# Reading the interface of a minibinder against FN3con

The target is FN3con, a synthetic protein: MHHHHHHLVPRGSPSPPGNLRVTDVTSTSVTLSWEPPPGPITGYRVEYREAGGEWKEVTVPGSETSYTVTGLKPGTEYEFRVRAVNGAGEGPPSSVSVTT

The starting design is a 93-residue minibinder: MRLYIIEFLPQRPRNADDFAWLLRITPEDDPDDARYMALTDRQARRFARYARDGGRYDARELRRIFRAVAAEEDDPDAARRYNAMLESILRRQ

The site spans two target strands, Arg21 to Thr26 and Ser95 to Thr100, with Leu20, Ser27, Gly75 and Glu77 nearby. The binder's third strand pairs with the backbone of target Ser97 and Thr99, flanked by its second strand, third helix and loops.

All structures here are predicted, and every outcome is computed from their interfaces rather than measured. Each trial starts from the baseline, the best design so far, and is compared with it.

## The paired strand and its neighboring helix

What follows from Y36L, in the binder's third strand?

The calculation strongly disfavors it. Tyr36 lies against target Val22, Val96 and Val98 and hydrogen-bonds to the Val22 backbone. Leucine keeps the strand pairing but loses Val96 and, having no hydroxyl, the bond to Val22. A new salt bridge from binder Arg35 to target Glu77 apparently cannot compensate.

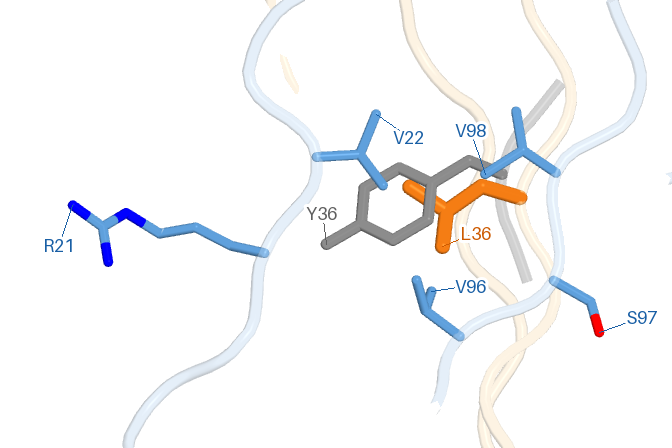
Y36L near target Val22, Val96 and Val98, with the old side chain gray, the new one orange and target residues blue. Each close-up shows one of several predicted models, with close polar atoms joined by dashes; the text counts only contacts that most of the models share.

How does A84I, in the third helix, fare?

It is favored and becomes the baseline. Ala84 has no lasting contact, whereas the larger isoleucine reaches target Thr99, whose methyl group offers a nonpolar partner. Binder Leu22 also gains target Val22, and binder Arg14 gains Thr26. These additions seem to outweigh the contacts that binder Ala38 and Arg81 lose with Thr99.

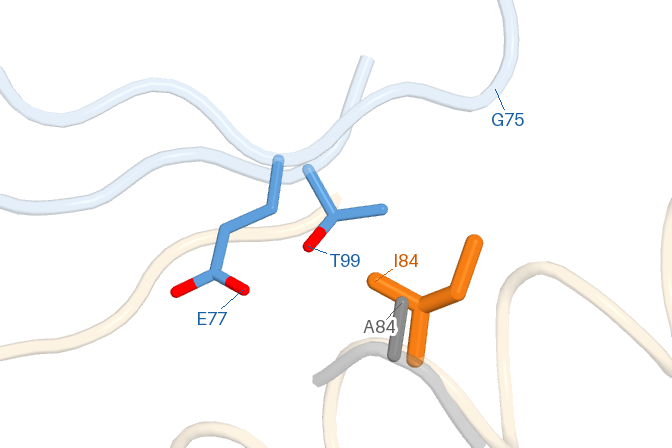
A84I with target Gly75, Glu77 and Thr99.

What happens when R12K, R35Y and R81V are combined?

The set is heavily disfavored, and the binder adopts a different pose. Loop residue Arg12 loses its faint contact with target Asp24. Strand position 35 leaves target Ser97 for Gly12 and Ser13, while helix position 81 gives up Gly75 and a hydrogen bond to Thr100 for Val9 and Pro10. The new partners lie just after the target's histidine tag. No single change can be blamed.

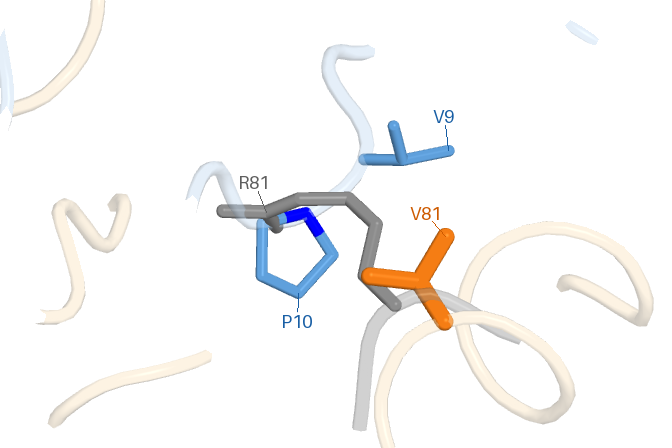
R81V near target Val9 and Pro10, with the old binder laid onto the new pose.

## The side facing target Val22 to Ser27

Where does the loop change Q11M leave the design?

The calculation favors it, so Met11 joins the baseline. Gln11 hydrogen-bonds to the backbone of target Val25; methionine instead rests against Asp24. Binder Leu22 gains target Thr23 and Arg81 settles against Thr100, though Phe19 loses Ser27. Closer overall packing may be worth more here than an exposed hydrogen bond.

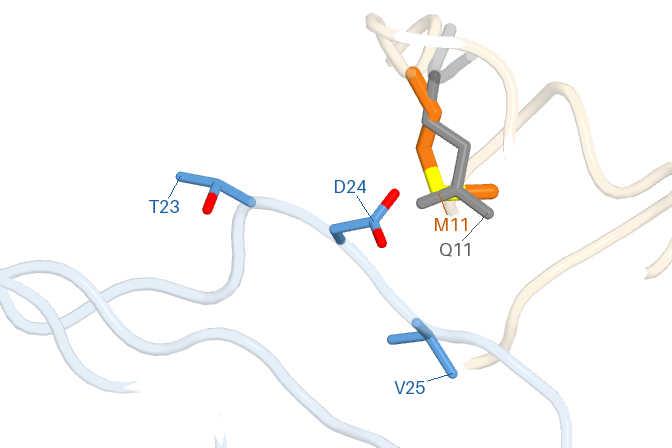
Q11M beside target Thr23, Asp24 and Val25.

What comes of making D17Q, Y36S and M85H together?

They are strongly disfavored, and the prediction cannot place the binder reliably. In the baseline, loop residue Asp17 hydrogen-bonds to target Ser27, Tyr36 covers Val22 and Val96, and helix residue Met85 grazes Thr99. Losing the tyrosine ring is a plausible cause, given Y36L, but this trial cannot separate the changes.

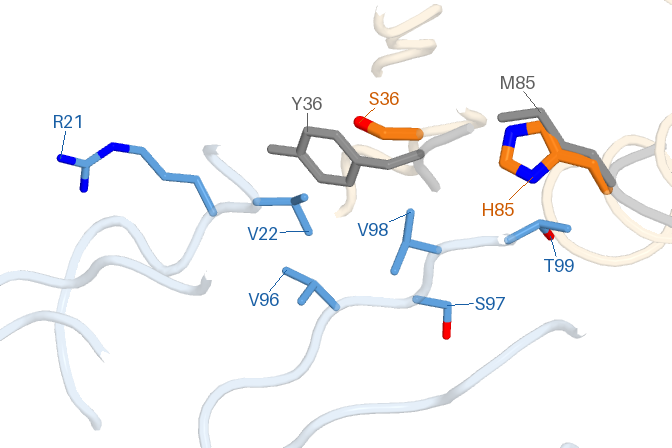
Y36S and M85H with target Val22, Val96 and Thr99.

How is the combination of M11Q, L22A and A34V judged?

It is disfavored by a wide margin. Gln11 recovers its bond to target Val25, and Val34, in a loop, adds contact with Val96. In the second strand, however, Ala22 is too short to replace Leu22 against target Val22, Thr23 and Val25. That lost cover and the reversal of Q11M may both contribute.

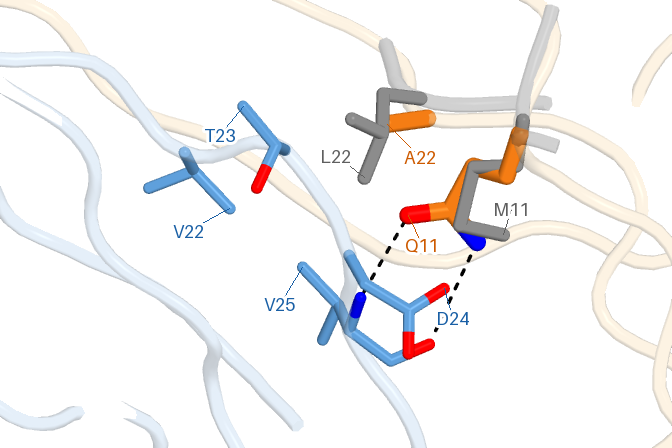
M11Q and L22A along target Val22 to Val25.

What is the effect of A38I, in the third strand?

The calculation disfavors it sharply. Both side chains touch target Val25, so the extra bulk finds no new partner. Meanwhile binder Asp17 loses its bond to the Ser27 backbone, Phe19 loses Thr26 and Leu22 loses Thr23. A branched side chain probably crowds this spot and pushes its neighbors away.

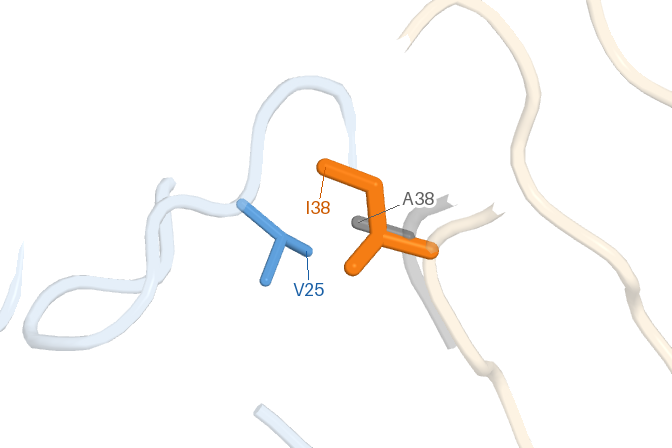
A38I against target Val25.

What does the loop change N15E do?

The calculation is indifferent, and the baseline keeps Asn15. Neither side chain holds a contact with the target. Binder Arg14 gains a hydrogen bond to the Val25 backbone while Asp17 loses one to the Ser27 backbone, perhaps an even exchange.

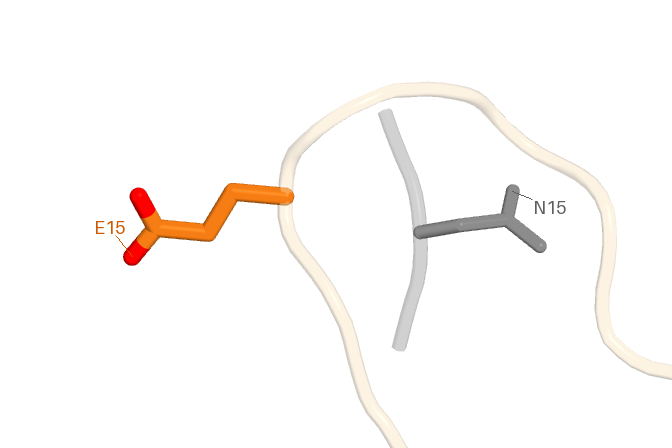
N15E, with the old binder laid onto the new pose and no target residue close enough to draw.

## Around target Val96 and Thr99

How do A34L, M37S and M85F fare as a group?

They are favored, and all three enter the baseline. Leu34 adds nonpolar contact with target Val96 while keeping the backbone bond to Ser97. Met37 and Met85 only brush Thr99, whereas Ser37, in the third strand, hydrogen-bonds to its backbone and Phe85 presses against it. Hydrogen bonds from binder Arg81 to Thr100 and from Ser88 to Glu77 are lost. This trial alone cannot apportion the credit.

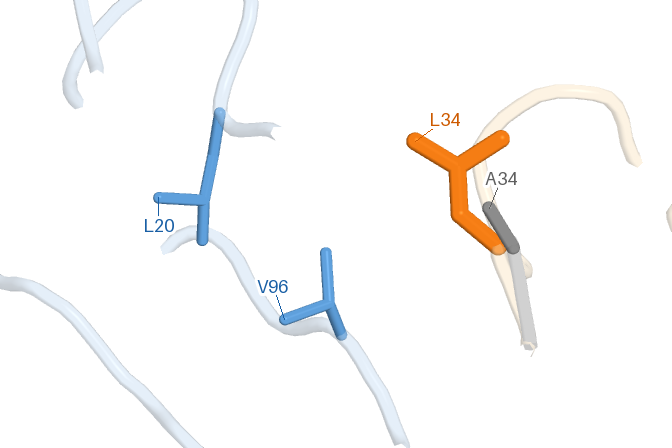
A34L near target Leu20 and Val96.

What results from L34F?

It is strongly disfavored. The ring leaves target Val96 for Arg21, the backbone bond to Ser97 disappears, and binder Tyr36 loses its bond to Val22. Phenylalanine seems too bulky to sit where leucine does without disturbing the strand pairing.

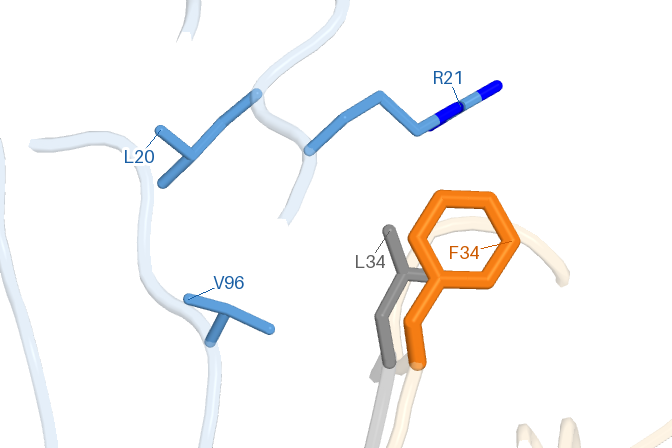
L34F among target Leu20, Arg21 and Val96.

How does the design respond to Y36A?

The calculation disfavors it heavily. Ala36 still pairs with target Ser97 and Thr99, but all contact with Val22 and Val96 goes, and binder Leu22 slips off Thr23. Backbone pairing evidently cannot stand in for the side chain.

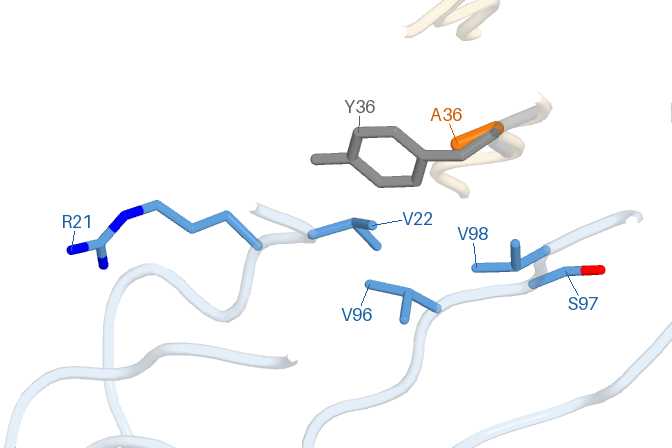
Y36A with target Val22, Val96 and Ser97.

What about R92A, in the third helix?

It is neither favored nor disfavored, and Arg92 stays. Neither residue engages the target consistently, so this positive charge seems to contribute little to the interface.

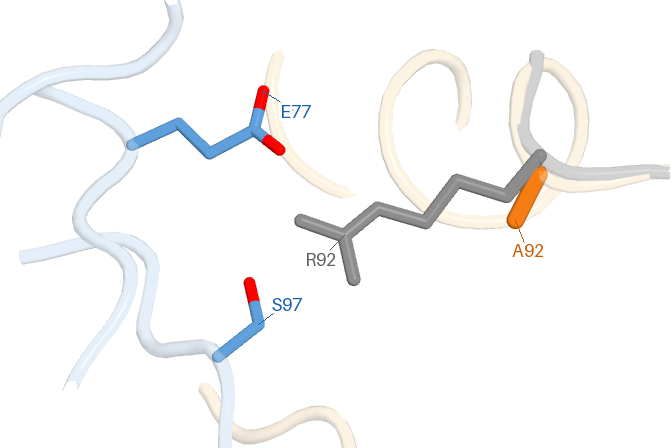
R92A with target Glu77 and Ser97.

How does Y36I compare with the baseline?

It is plainly disfavored. Isoleucine preserves the strand pairing and touches both target Val22 and Val96, which may explain why it costs less than leucine or alanine. It still cannot hydrogen-bond to the Val22 backbone, and a new bond from binder Asn15 to target Asp24 does not make up the difference.

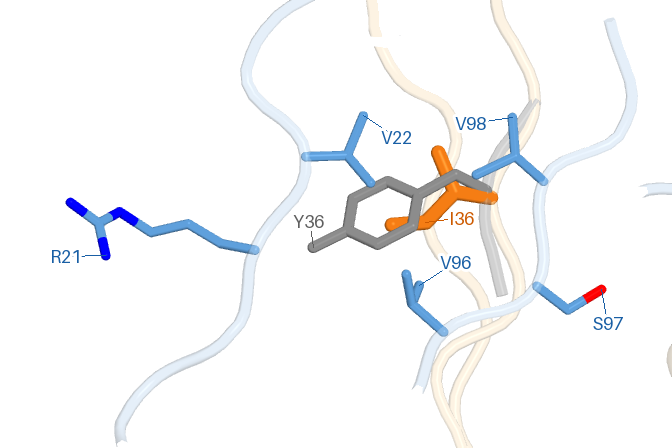
Y36I near target Val22 and Val96.

What is the outcome of L34I?

The calculation rates the two about equally, so Leu34 remains. Isoleucine keeps both the contact with target Val96 and the backbone bond to Ser97. Either branching pattern appears to suit this position.

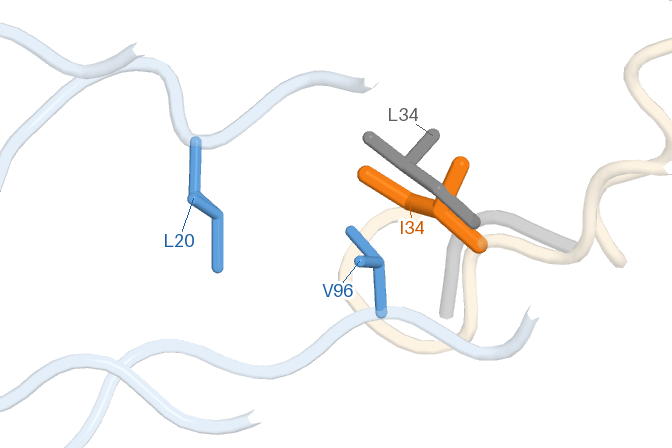
L34I near target Leu20 and Val96.

## Polar contacts at target Asp24 and Thr99

What does R14A, in a binder loop, do to the design?

The result is essentially neutral, and the baseline stands. Arg14 forms a salt bridge with target Asp24, and alanine makes no lasting contact. The bridge may be worth little because surrounding water competes for both charges.

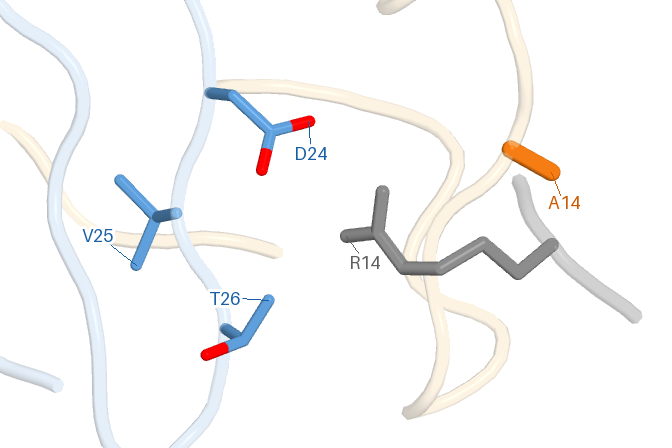
R14A near target Asp24, Val25 and Thr26.

How is S37Q received?

The calculation disfavors it. Ser37 sits against target Thr99 and hydrogen-bonds to its backbone, while glutamine only skims that residue, as methionine did. A short polar side chain seems better placed to bond this close to the paired strands.

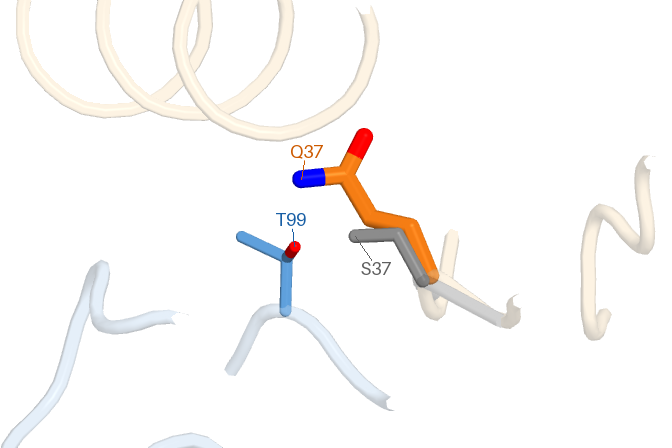
S37Q beside target Thr99.

And what follows from R14Q?

The calculation shows no real preference, so Arg14 is kept. Glutamine loses the salt bridge to target Asp24 and finds no replacement. Together with R14A, this suggests that the bridge is dispensable.

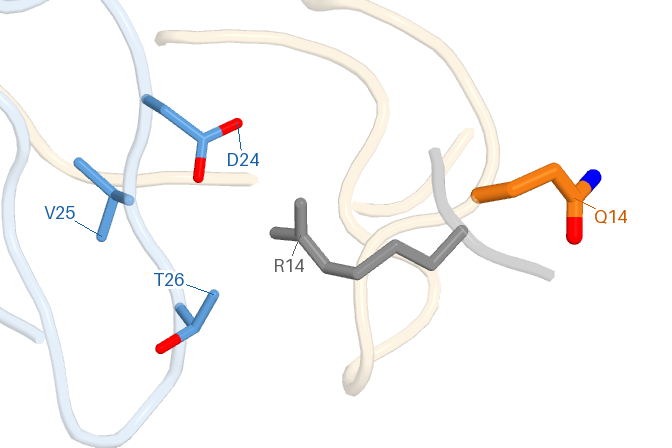
R14Q near target Asp24, Val25 and Thr26.

## What this target wants from a binder

The best design carries Q11M, A34L, M37S, A84I and M85F. It is strongly favored over the start, and its interface is predicted with confidence.

Its sequence is: MRLYIIEFLPMRPRNADDFAWLLRITPEDDPDDLRYSALTDRQARRFARYARDGGRYDARELRRIFRAVAAEEDDPDAARRYNIFLESILRRQ

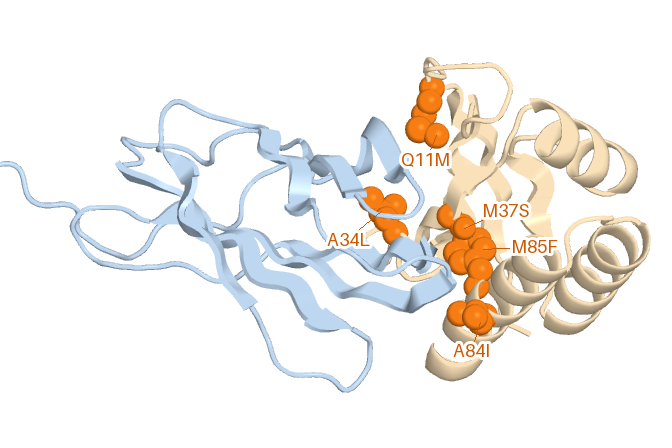
The final complex, with the target pale blue, the binder pale orange and side chains that differ from the start as orange spheres.

The predictions favor a binder strand paired with target Ser97 and Thr99 and anchored by Tyr36, which covers Val22 and Val96 and hydrogen-bonds to the Val22 backbone. Along this stretch they prefer leucine or isoleucine at binder position 34, a short polar serine at 37 and a small alanine at 38.

Around that strand, the predictions favor nonpolar packing, with binder Ile84 on target Thr99 and Met11 against Asp24. The best design also has Phe85 on Thr99, Leu22 across target Val22, Thr23 and Val25, and Arg81 beside Gly75 and Thr100, though none of these was changed alone. Its Phe19 contacts and its salt bridge from Arg91 to target Glu77 are untested. Binder positions 14, 15 and 92 tolerate the changes tried.

The predictions advise against replacing Tyr36 with an aliphatic residue, putting a phenylalanine ring at 34, lengthening Ser37 to glutamine or adding branched bulk at 38.